Client: The target is a rhodanese domain-containing protein from Lachnoclostridium sp. An14, and the binder is an 88-residue minibinder. These are the two starting sequences.
Target: MITGDLLDRWLDQGVPLLLADLRSREEYESGHLRGAVNVPFEELFGAAGEWRDGAELSDGLRELSGALRSLPPGAPLVFYCGRGAKSMRACGRLCRLGWPVADLAGGLLYYRGKYL
Starting binder: MSEEEKRKFYESGDYLLITFLIALALVLVIEKGMSPKSAVRKVSKLIKEGNVNKEFFLFRAEEMAEANKDEPNFDKEEFIEALRKLFQ

Predicted starting complex, target first:
Amino acid sequence: MITGDLLDRWLDQGVPLLLADLRSREEYESGHLRGAVNVPFEELFGAAGEWRDGAELSDGLRELSGALRSLPPGAPLVFYCGRGAKSMRACGRLCRLGWPVADLAGGLLYYRGKYL
Amino acid sequence: MSEEEKRKFYESGDYLLITFLIALALVLVIEKGMSPKSAVRKVSKLIKEGNVNKEFFLFRAEEMAEANKDEPNFDKEEFIEALRKLFQ
Repeated sequence: MITGDLLDRWLDQGVPLLLADLRSREEYESGHLRGAVNVPFEELFGAAGEWRDGAELSDGLRELSGALRSLPPGAPLVFYCGRGAKSMRACGRLCRLGWPVADLAGGLLYYRGKYL
Repeated sequence: MSEEEKRKFYESGDYLLITFLIALALVLVIEKGMSPKSAVRKVSKLIKEGNVNKEFFLFRAEEMAEANKDEPNFDKEEFIEALRKLFQ
């Protein structure tokens, strides 16, 4: 879990990082943190039917994969959603599986920084 | 892998991407209930497009699968075998 103040410090300093918006594509298109890729929560944790044989992976997962390729090994990995609950659950699940990500506390609702 | 090779992996540009690709496959098996073969097939295009180091990938896959070996509906051996076949 990280604060908006810490995120702004990283962005001010030009720290290479991943920023992933877990909101719906519609919400993301209505306004998102600068530089965020959209990986809707339902694409990661939704019903199994979304992952049927023959279906291609979403554009969000492809963008995420591409973004990770360009990052140095110590880069911060930050997820956020509207209120922080989905991003906290996603980060907890991914960390338990071995992928160390952090969530933005309070999500976009409580973000008061300058990169929105 | 030797200790020096492990250190090279953890410091490499492949570490984050490899870990993500394996975590995605694990999500499909553990959270969404797919068989390991089906999950690996779903992620296979991303893995190939990643052009990742095979030795690093399989080493990390073993680490992450072992860490999850007690999860319901997860067969570590089947999962690792499916990933290994991807690099044949």
What does the binding site look like?

Consultant: It is mostly helical and mostly greasy. The target offers a run of leucines, including Leu61, Leu64, Leu68, Leu94 and Leu97, along with the aromatic residues Phe45, Trp51 and Trp99. Positive charges sit among them: Arg62, Arg69 and Arg93. Loops around Gly46, Pro73 and Gly98 add exposed backbone. In the starting model, the binder's helix 2 covers much of this surface, helix 3 lies near the target's Leu57 and Arg62, and helix 4 reaches Gly98 and Leu97. Every structure and every outcome we discuss is computed; nothing here has been measured in a laboratory.

Client: The first step makes three edits: glutamate 11 to methionine, lysine 32 to valine and asparagine 68 to methionine. What were those residues doing?

Consultant: Glu11, in helix 1, only grazes the target's Pro73. Lys32, in helix 2, lies against the target's Phe45, Ala48 and Trp51, and its side chain hydrogen-bonds to the backbone of Gly46. Asn68, in helix 4, rests on the target's Leu97. By the score, the triple edit is neither superior nor inferior, so the starting design remains the best design so far. Val32 loses lysine's steady contacts, while Met11 and Met68 keep the same neighbors as before. The contacts don't show what makes up for the loss at 32.

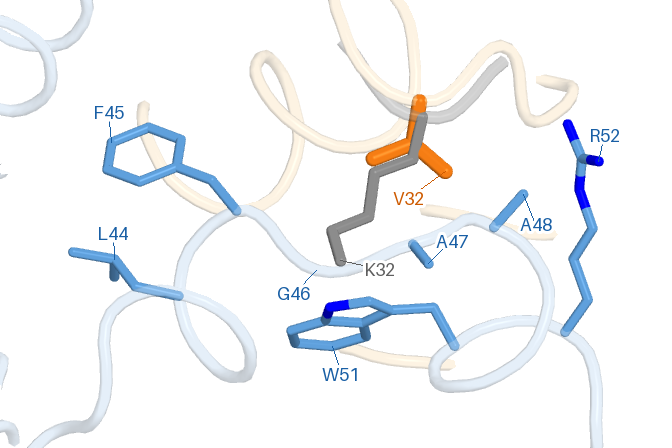
Lysine 32 to valine, with the old side chain in gray, the new one in orange and target residues including Phe45, Gly46 and Trp51 in blue. Dashes in these pictures mark polar contacts in a single prediction; a bond that most other predictions lack is treated as absent in the text.

Client: Next come serine 12 to asparagine, leucine 16 to methionine and leucine 46 to arginine. What is at stake there?

Consultant: Ser12, in helix 1, makes only slight contact with the target's Pro73. Leu16, in helix 2, sits against the target's Leu77, and Leu46, in helix 3, covers Leu57 and Arg62. Together the edits make a poorer predicted binder, and none is kept. The model places none of the three new side chains reliably, so their contacts can't be read. One possible factor is that Arg46 brings a positive charge toward the target's Arg62, which is also positive.

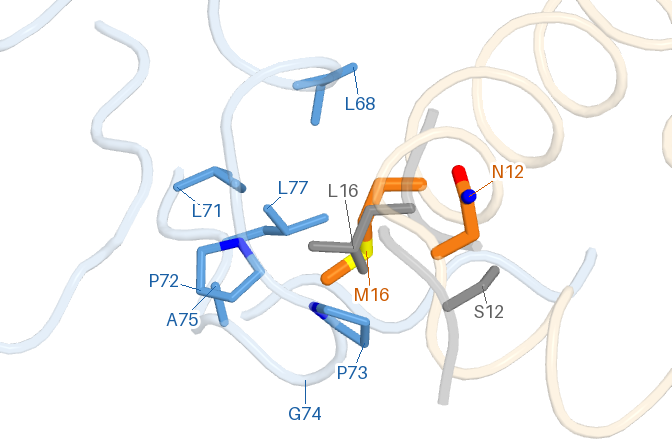
Leucine 16 to methionine and serine 12 to asparagine, near the target's Leu68, Pro73 and Leu77.

Client: The following step changes leucine 16 to glycine, phenylalanine 20 to isoleucine and valine 27 to tyrosine, all in helix 2.

Consultant: Leu16 still touches the target's Leu77. Phe20 is buried among Leu64, Ser65, Leu68 and Trp99 of the target, and Val27 meets Phe45 and Leu97. The combination scores level with the best design so far, which stays as it was. The binder shifts its pose. Gly16 has little contact left and Ile20 keeps only the target's Trp99, but Tyr27 now spans Phe45, Ala90, Arg93, Leu94 and Leu97. Tyrosine's larger surface may offset what is lost at 16 and 20, though this step can't separate the three.

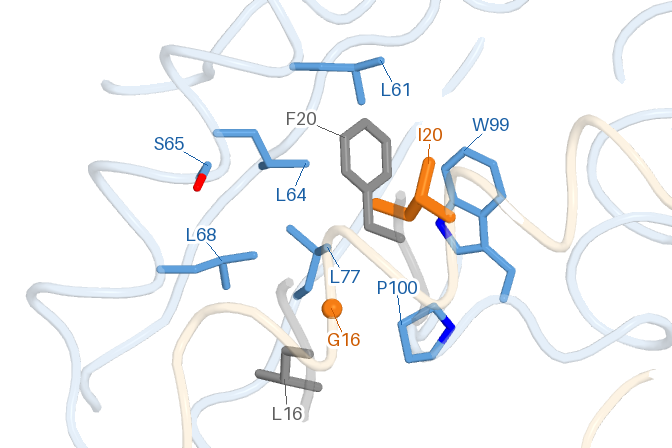
Phenylalanine 20 to isoleucine and leucine 16 to glycine, near the target's Leu64, Leu68, Leu77 and Trp99.

Client: What about valine 27 to isoleucine, paired with arginine 41 to tyrosine?

Consultant: Val27 has the contacts just described, with the target's Phe45 and Leu97. Arg41, in helix 3, has no steady partner. The pair is predicted neither to stabilize nor to destabilize the complex, and it is not carried forward. Ile27 holds on to Leu97 but not Phe45, Lys32 also loses Phe45, and Tyr41 finds nothing on the target. Isoleucine is greasy like valine, so a small effect is unsurprising.

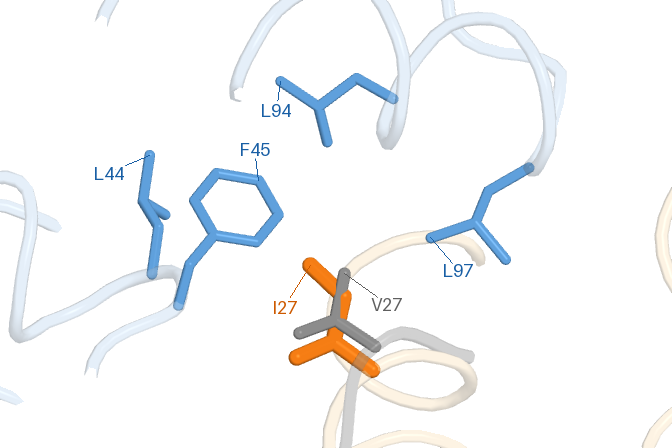
Valine 27 to isoleucine, near the target's Phe45, Leu94 and Leu97.

Client: Then a single edit: valine 43 to isoleucine, in helix 3.

Consultant: Val43 lies at the margin, with a faint touch on the target's Leu57. Expected affinity is about the same after the edit, and the best design so far is unchanged. Ile43 makes the same faint touch. The likely reason is that the two side chains are so alike, in a place with little contact to improve.

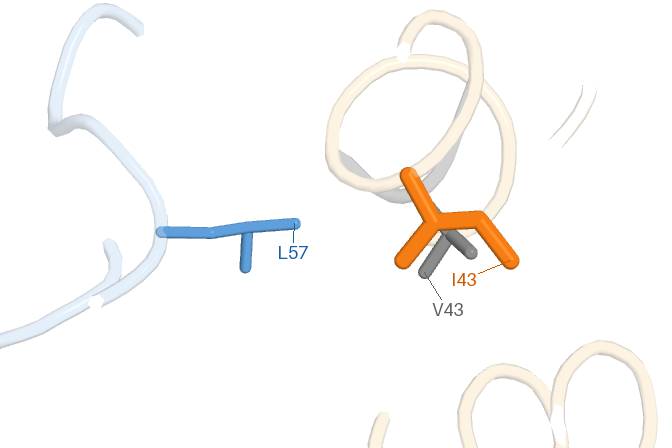
Valine 43 to isoleucine, beside the target's Leu57.

Client: The next step returns to position 16 alone, changing leucine 16 to glutamine.

Consultant: The leucine's one steady partner is the target's Leu77. With glutamine there, the design outperforms its predecessor in silico and becomes the best design so far. Gln16 hydrogen-bonds to the target's Trp99, which a leucine side chain can't do, and that is the probable source of the gain. The surroundings adjust as well: Ala23 meets Trp99, Glu31 forms a salt bridge with Arg93, and Leu46 reaches Ser65. Glu49, however, gives up its salt bridge with the target's Arg62.

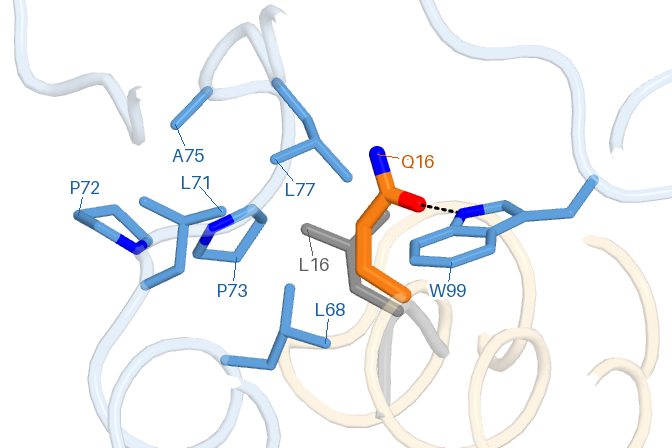
Leucine 16 to glutamine, near the target's Leu68, Leu77 and Trp99.

Client: Starting from that design, glutamine 16 becomes tyrosine and lysine 45 becomes asparagine. What do they replace?

Consultant: Gln16 has its hydrogen bond to the target's Trp99, and Lys45, in helix 3, brushes Glu56. The double edit is inferior by the score and is dropped. Tyr16 is far from idle: it covers the target's Leu71, Ala75, Leu77 and Pro100, and its side chain hydrogen-bonds to the backbone of Gly74 and Ala75. Asn45 touches nothing steadily. More contact did not bring a better ranking. The lost hydrogen bond to Trp99 may be part of the reason, but Asn45 came along too.

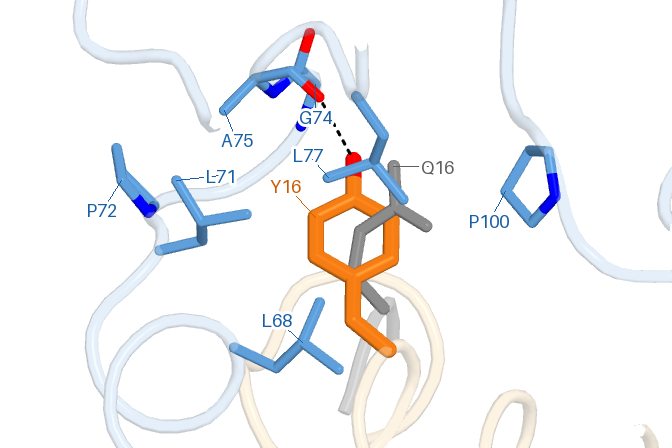
Glutamine 16 to tyrosine, near the target's Leu71, Gly74, Ala75, Leu77 and Pro100.

Client: Now glutamate 31 to glycine, in helix 2, with arginine 60 to histidine, in helix 4.

Consultant: Glu31 holds a salt bridge with the target's Arg93, and the side chain of Arg60 hydrogen-bonds to the backbone of Gly98. This pair is predicted to destabilize the complex, so both original residues stay. Gly31 scarcely reaches Arg93, and His60 has no steady contact. Thr19 also drops away from the target's Trp99, while Asp14 gains a salt bridge with Arg69. Glycine offers neither charge nor bulk at 31, which may contribute, but the two edits were never tested apart.

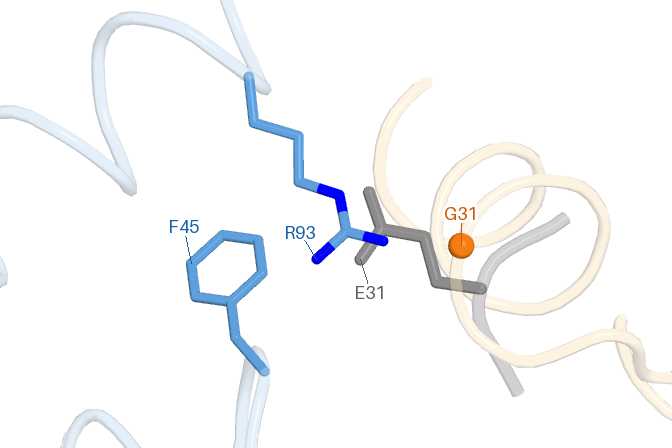
Glutamate 31 to glycine, near the target's Phe45 and Arg93.

Client: The next pair is valine 27 to leucine and asparagine 68 to serine.

Consultant: In the current model Val27 touches the target's Phe45. Asn68 lies against Leu97 and hydrogen-bonds to its backbone. The new version is a better predicted binder, and both edits are carried forward. Leu27 covers Phe45 and Leu97 together, whereas Ser68 merely skims the target's Arg96. Leucine's larger greasy surface may outweigh the contact given up at 68, though no single-edit version confirms it.

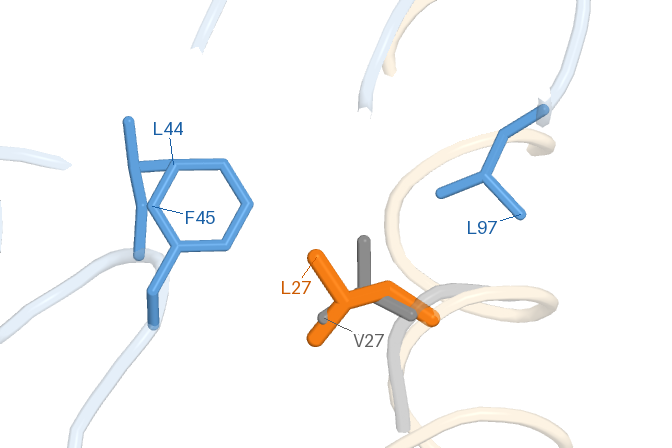
Valine 27 to leucine, near the target's Leu44, Phe45 and Leu97.

Client: Three edits follow: phenylalanine 20 to asparagine, leucine 26 to histidine and arginine 41 to lysine.

Consultant: Phe20 is surrounded by the target's Leu61, Leu64, Ser65, Leu68 and Trp99. Leu26 has slight contact with Leu97, and Arg41 now has a salt bridge with Asp53. The triple edit sharply underperforms in silico, and the best design so far is kept. None of the new residues has a dependable position in the model. A polar asparagine is a poor match for the greasy surroundings of 20, which could account for much of the drop, but the step doesn't isolate it.

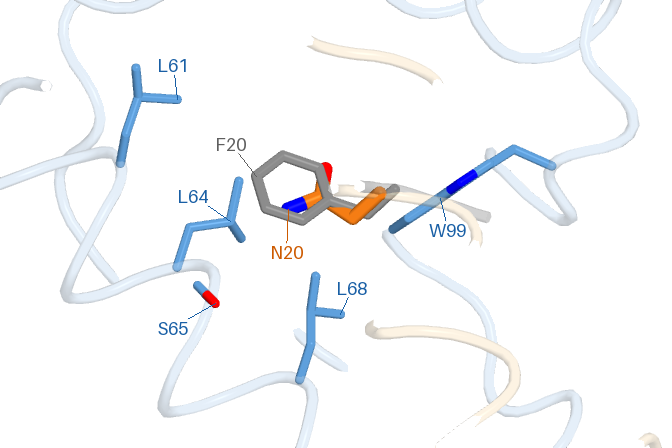
Phenylalanine 20 to asparagine, near the target's Leu61, Leu64, Leu68 and Trp99.

Client: Serine 38 to arginine is next, on its own in helix 3.

Consultant: Ser38 comes only marginally close to the target's Asp53. The edit leaves the predicted ranking essentially where it was and is not adopted. That is instructive, because Arg38 does form a salt bridge with Asp53. Arg41 already pairs with that aspartate, so a second positive charge may add little.

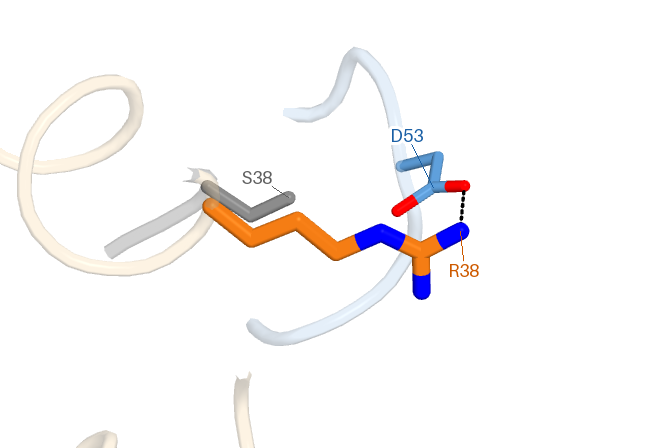
Serine 38 to arginine, beside the target's Asp53.

Client: Then glutamate 11 to isoleucine, glutamine 16 to valine and leucine 17 to tyrosine, together.

Consultant: Glu11 still only grazes the target's Pro73. Gln16 touches Leu77 and hydrogen-bonds to Trp99, while Leu17 covers Ser65, Leu68 and Arg69. The score gives no real preference between the old and new versions, so the old one stands. Val16 loses the hydrogen bond and most of its contact, and Ile11 is as peripheral as the glutamate was. Tyr17 keeps leucine's neighbors and adds a hydrogen bond to the target's Ser65. That gain may balance the loss at 16, but this is only an inference from a mixed step.

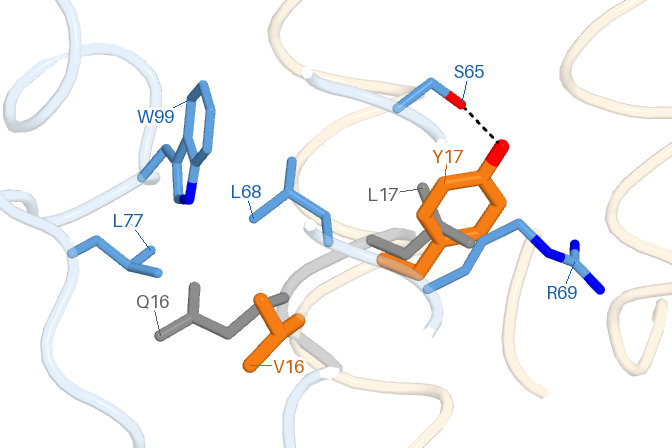
Leucine 17 to tyrosine and glutamine 16 to valine, near the target's Ser65, Leu68, Arg69, Leu77 and Trp99.

Client: What happens when alanine 23 becomes valine?

Consultant: Ala23, in helix 2, sits just short of good contact with the target's Leu97 and Trp99. The valine version is expected to enhance affinity and becomes the best design so far. Val23 rests firmly against both residues. As the only edit, it earns the credit, and the likely cause is simple: a larger greasy side chain facing greasy partners.

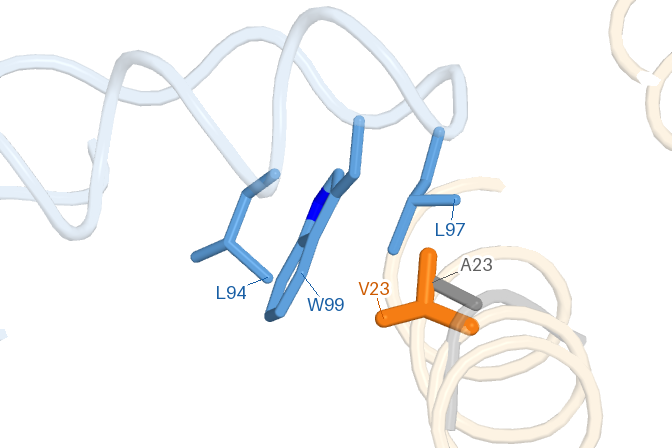
Alanine 23 to valine, near the target's Leu94, Leu97 and Trp99.

Client: Position 20 comes up again, this time as phenylalanine 20 to leucine alone.

Consultant: The phenylalanine still has its five target neighbors: Leu61, Leu64, Ser65, Leu68 and Trp99. Leucine makes a far poorer predicted binder, and the edit is rejected. Yet Leu20 loses only Leu61 from that set. The contact change looks small beside the size of the drop, so the loss of the aromatic ring itself may matter.

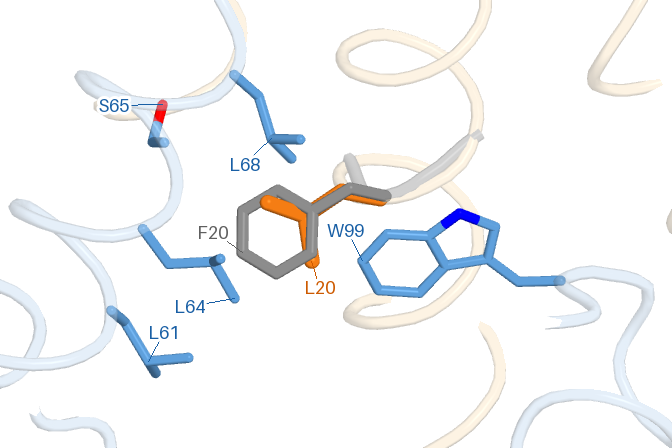
Phenylalanine 20 to leucine, near the target's Leu61, Leu64, Ser65, Leu68 and Trp99.

Client: Lysine 45 to leucine would remove a positive charge. What is near it?

Consultant: The target's Arg62, which carries the same charge. Even so, the edit is predicted to leave the stability of the complex about the same, and lysine stays. Leu45 hardly meets Arg62, and Val23 loses its contact with Leu97. Removing a like charge may help little when the replacement finds no good partner of its own.

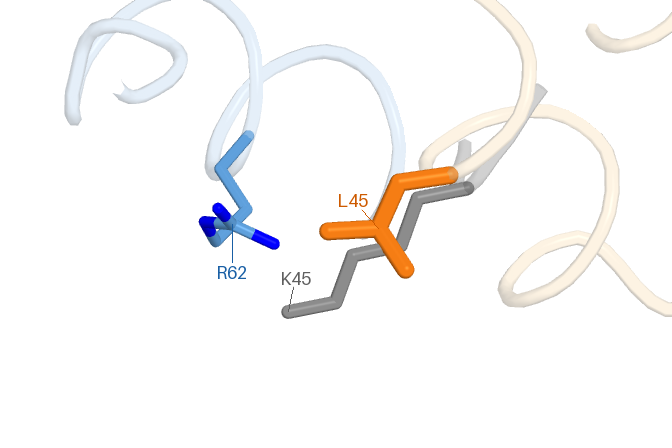
Lysine 45 to leucine, beside the target's Arg62.

Client: Next, phenylalanine 20 to glycine with lysine 32 to glutamate.

Consultant: Phe20 has the same greasy surroundings as before, and the side chain of Lys32 hydrogen-bonds to the backbone of the target's Phe45 and Gly46. The double edit is expected to reduce affinity greatly, so neither change is kept. Neither new residue is placed with confidence. Glycine has no side chain to fill the space at 20, a likely contributor, but the charge reversal at 32 can't be excluded.

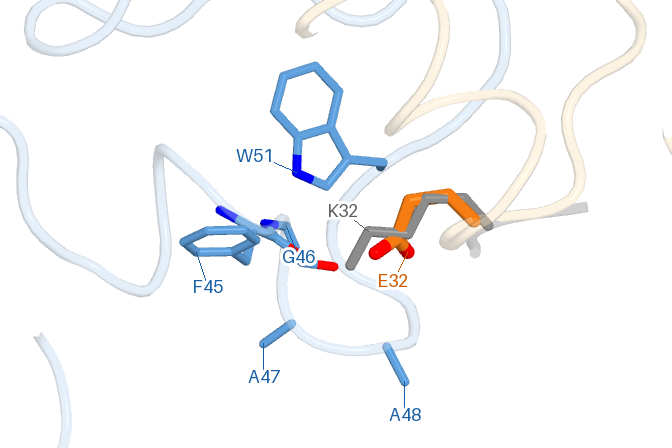
Lysine 32 to glutamate, near the target's Phe45, Gly46 and Trp51.

Client: And glutamate 49 to phenylalanine, in helix 3?

Consultant: Glu49 makes a salt bridge with the target's Arg62, and its backbone hydrogen-bonds to Arg69. The edit is inferior by a wide margin, and glutamate remains. Phe49 has no steady contact with the target at all. A likely reason is that phenylalanine carries no negative charge to set against the arginines.

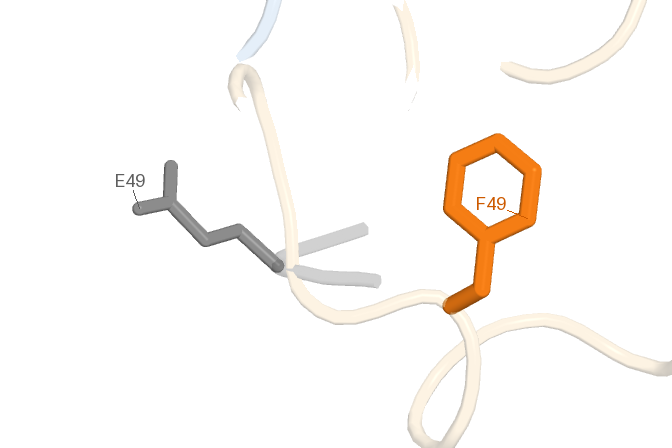
Glutamate 49 to phenylalanine, with the old binder laid onto the new pose and no target residue close enough to be drawn.

Client: The next step combines threonine 19 to methionine, glutamate 31 to leucine and alanine 67 to lysine.

Consultant: Thr19 touches the target's Trp99, Glu31 pairs with Arg93, and Ala67, in helix 4, has no steady contact. The combination is superior by the score, and all three edits are carried forward. Met19 stays on Trp99, Leu31 trades the salt bridge for contact with Phe45, and Lys67 reaches Gly98. Leu24 and Leu27 also gain the target's Leu57 and Leu44. The added greasy contact may help, though the shares of the three edits are unknown, and Glu49 loses its salt bridge with Arg62.

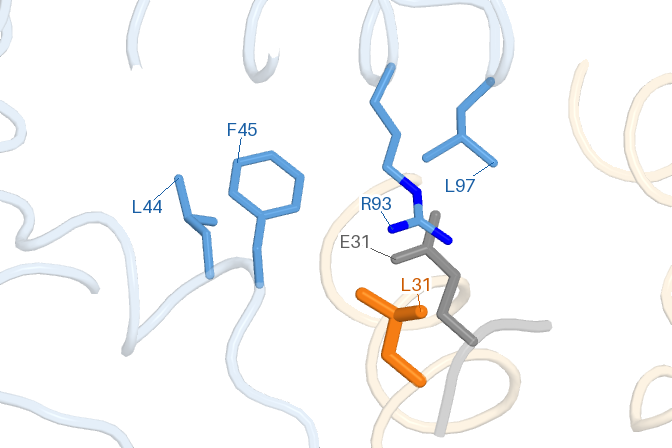
Glutamate 31 to leucine, near the target's Leu44, Phe45, Arg93 and Leu97.

Client: From there, glycine 13 becomes valine, leucine 31 becomes aspartate and leucine 46 becomes glutamine.

Consultant: Gly13, in a loop, is just within reach of the target's Leu71 and Pro73. Leu31 lies on Phe45, and Leu46 covers Leu57, Arg62 and Ser65. The triple edit is predicted to stabilize the complex further, and it becomes the best design so far. Asp31 restores a salt bridge with Arg93, and Asp14 gains one with Arg69. Gln46 keeps only Leu57, and Val13 has no steady contact. Opposite charges meeting the target's arginines are a reasonable explanation, but again the edits arrived together.

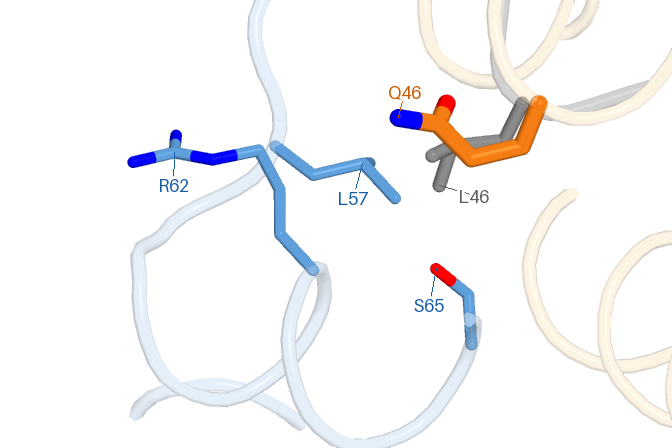
Leucine 46 to glutamine, near the target's Leu57, Arg62 and Ser65.

Client: Which design stands at the end, and how does it compare with the start?

Consultant: The design from that step is the overall best, and it is a far better predicted binder than the starting one. It carries valine 13, glutamine 16, methionine 19, valine 23, leucine 27, aspartate 31, glutamine 46, lysine 67 and serine 68, and its modelled interface is confident.
Final binder: MSEEEKRKFYESVDYQLIMFLIVLALLLVIDKGMSPKSAVRKVSKQIKEGNVNKEFFLFRAEEMAEKSKDEPNFDKEEFIEALRKLFQ

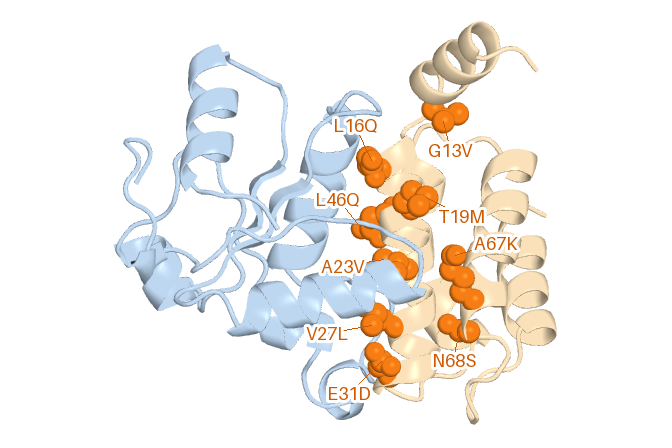
The whole final complex, with the target in pale blue, the binder in pale orange and the side chains that differ from the start shown as orange spheres.

Client: So what does this target want from a binder?

Consultant: Above all, the predictions favor a phenylalanine at binder position 20, set among the target's Leu61, Leu64, Leu68 and Trp99. Leucine alone there costs a great deal, and the steps with asparagine or glycine fall just as hard, though with other edits alongside. Isoleucine passed without loss only in a mixed step where the pose shifted.

Around that anchor, helix 2 does best with greasy side chains that fit. Valine at 23 has clear support against Leu97 and Trp99. Leucine at 27 and methionine at 19 belong to successful combinations, so their own value is less certain. Position 16 favors glutamine, which can hydrogen-bond to Trp99; tyrosine made more contacts there, yet its step ranked worse.

The target's arginines call for negative charge. Glutamate at 49 is worth keeping, since phenylalanine there is heavily penalized. An acid at 31 can pair with Arg93, and aspartate is in the best design, but leucine also appeared in a winning combination, so the charge is helpful rather than proven essential. At 46, glutamine is in the best design, while arginine came with a poorer one. Lysine at 32 suits the exposed backbone near Gly46, although valine was tolerated in one mixed step.

What to avoid is shrinking or polarizing position 20, removing the acid at 49, and judging an edit by its contact count. The edges, such as 38 and 43, gave little return, even when a new salt bridge formed.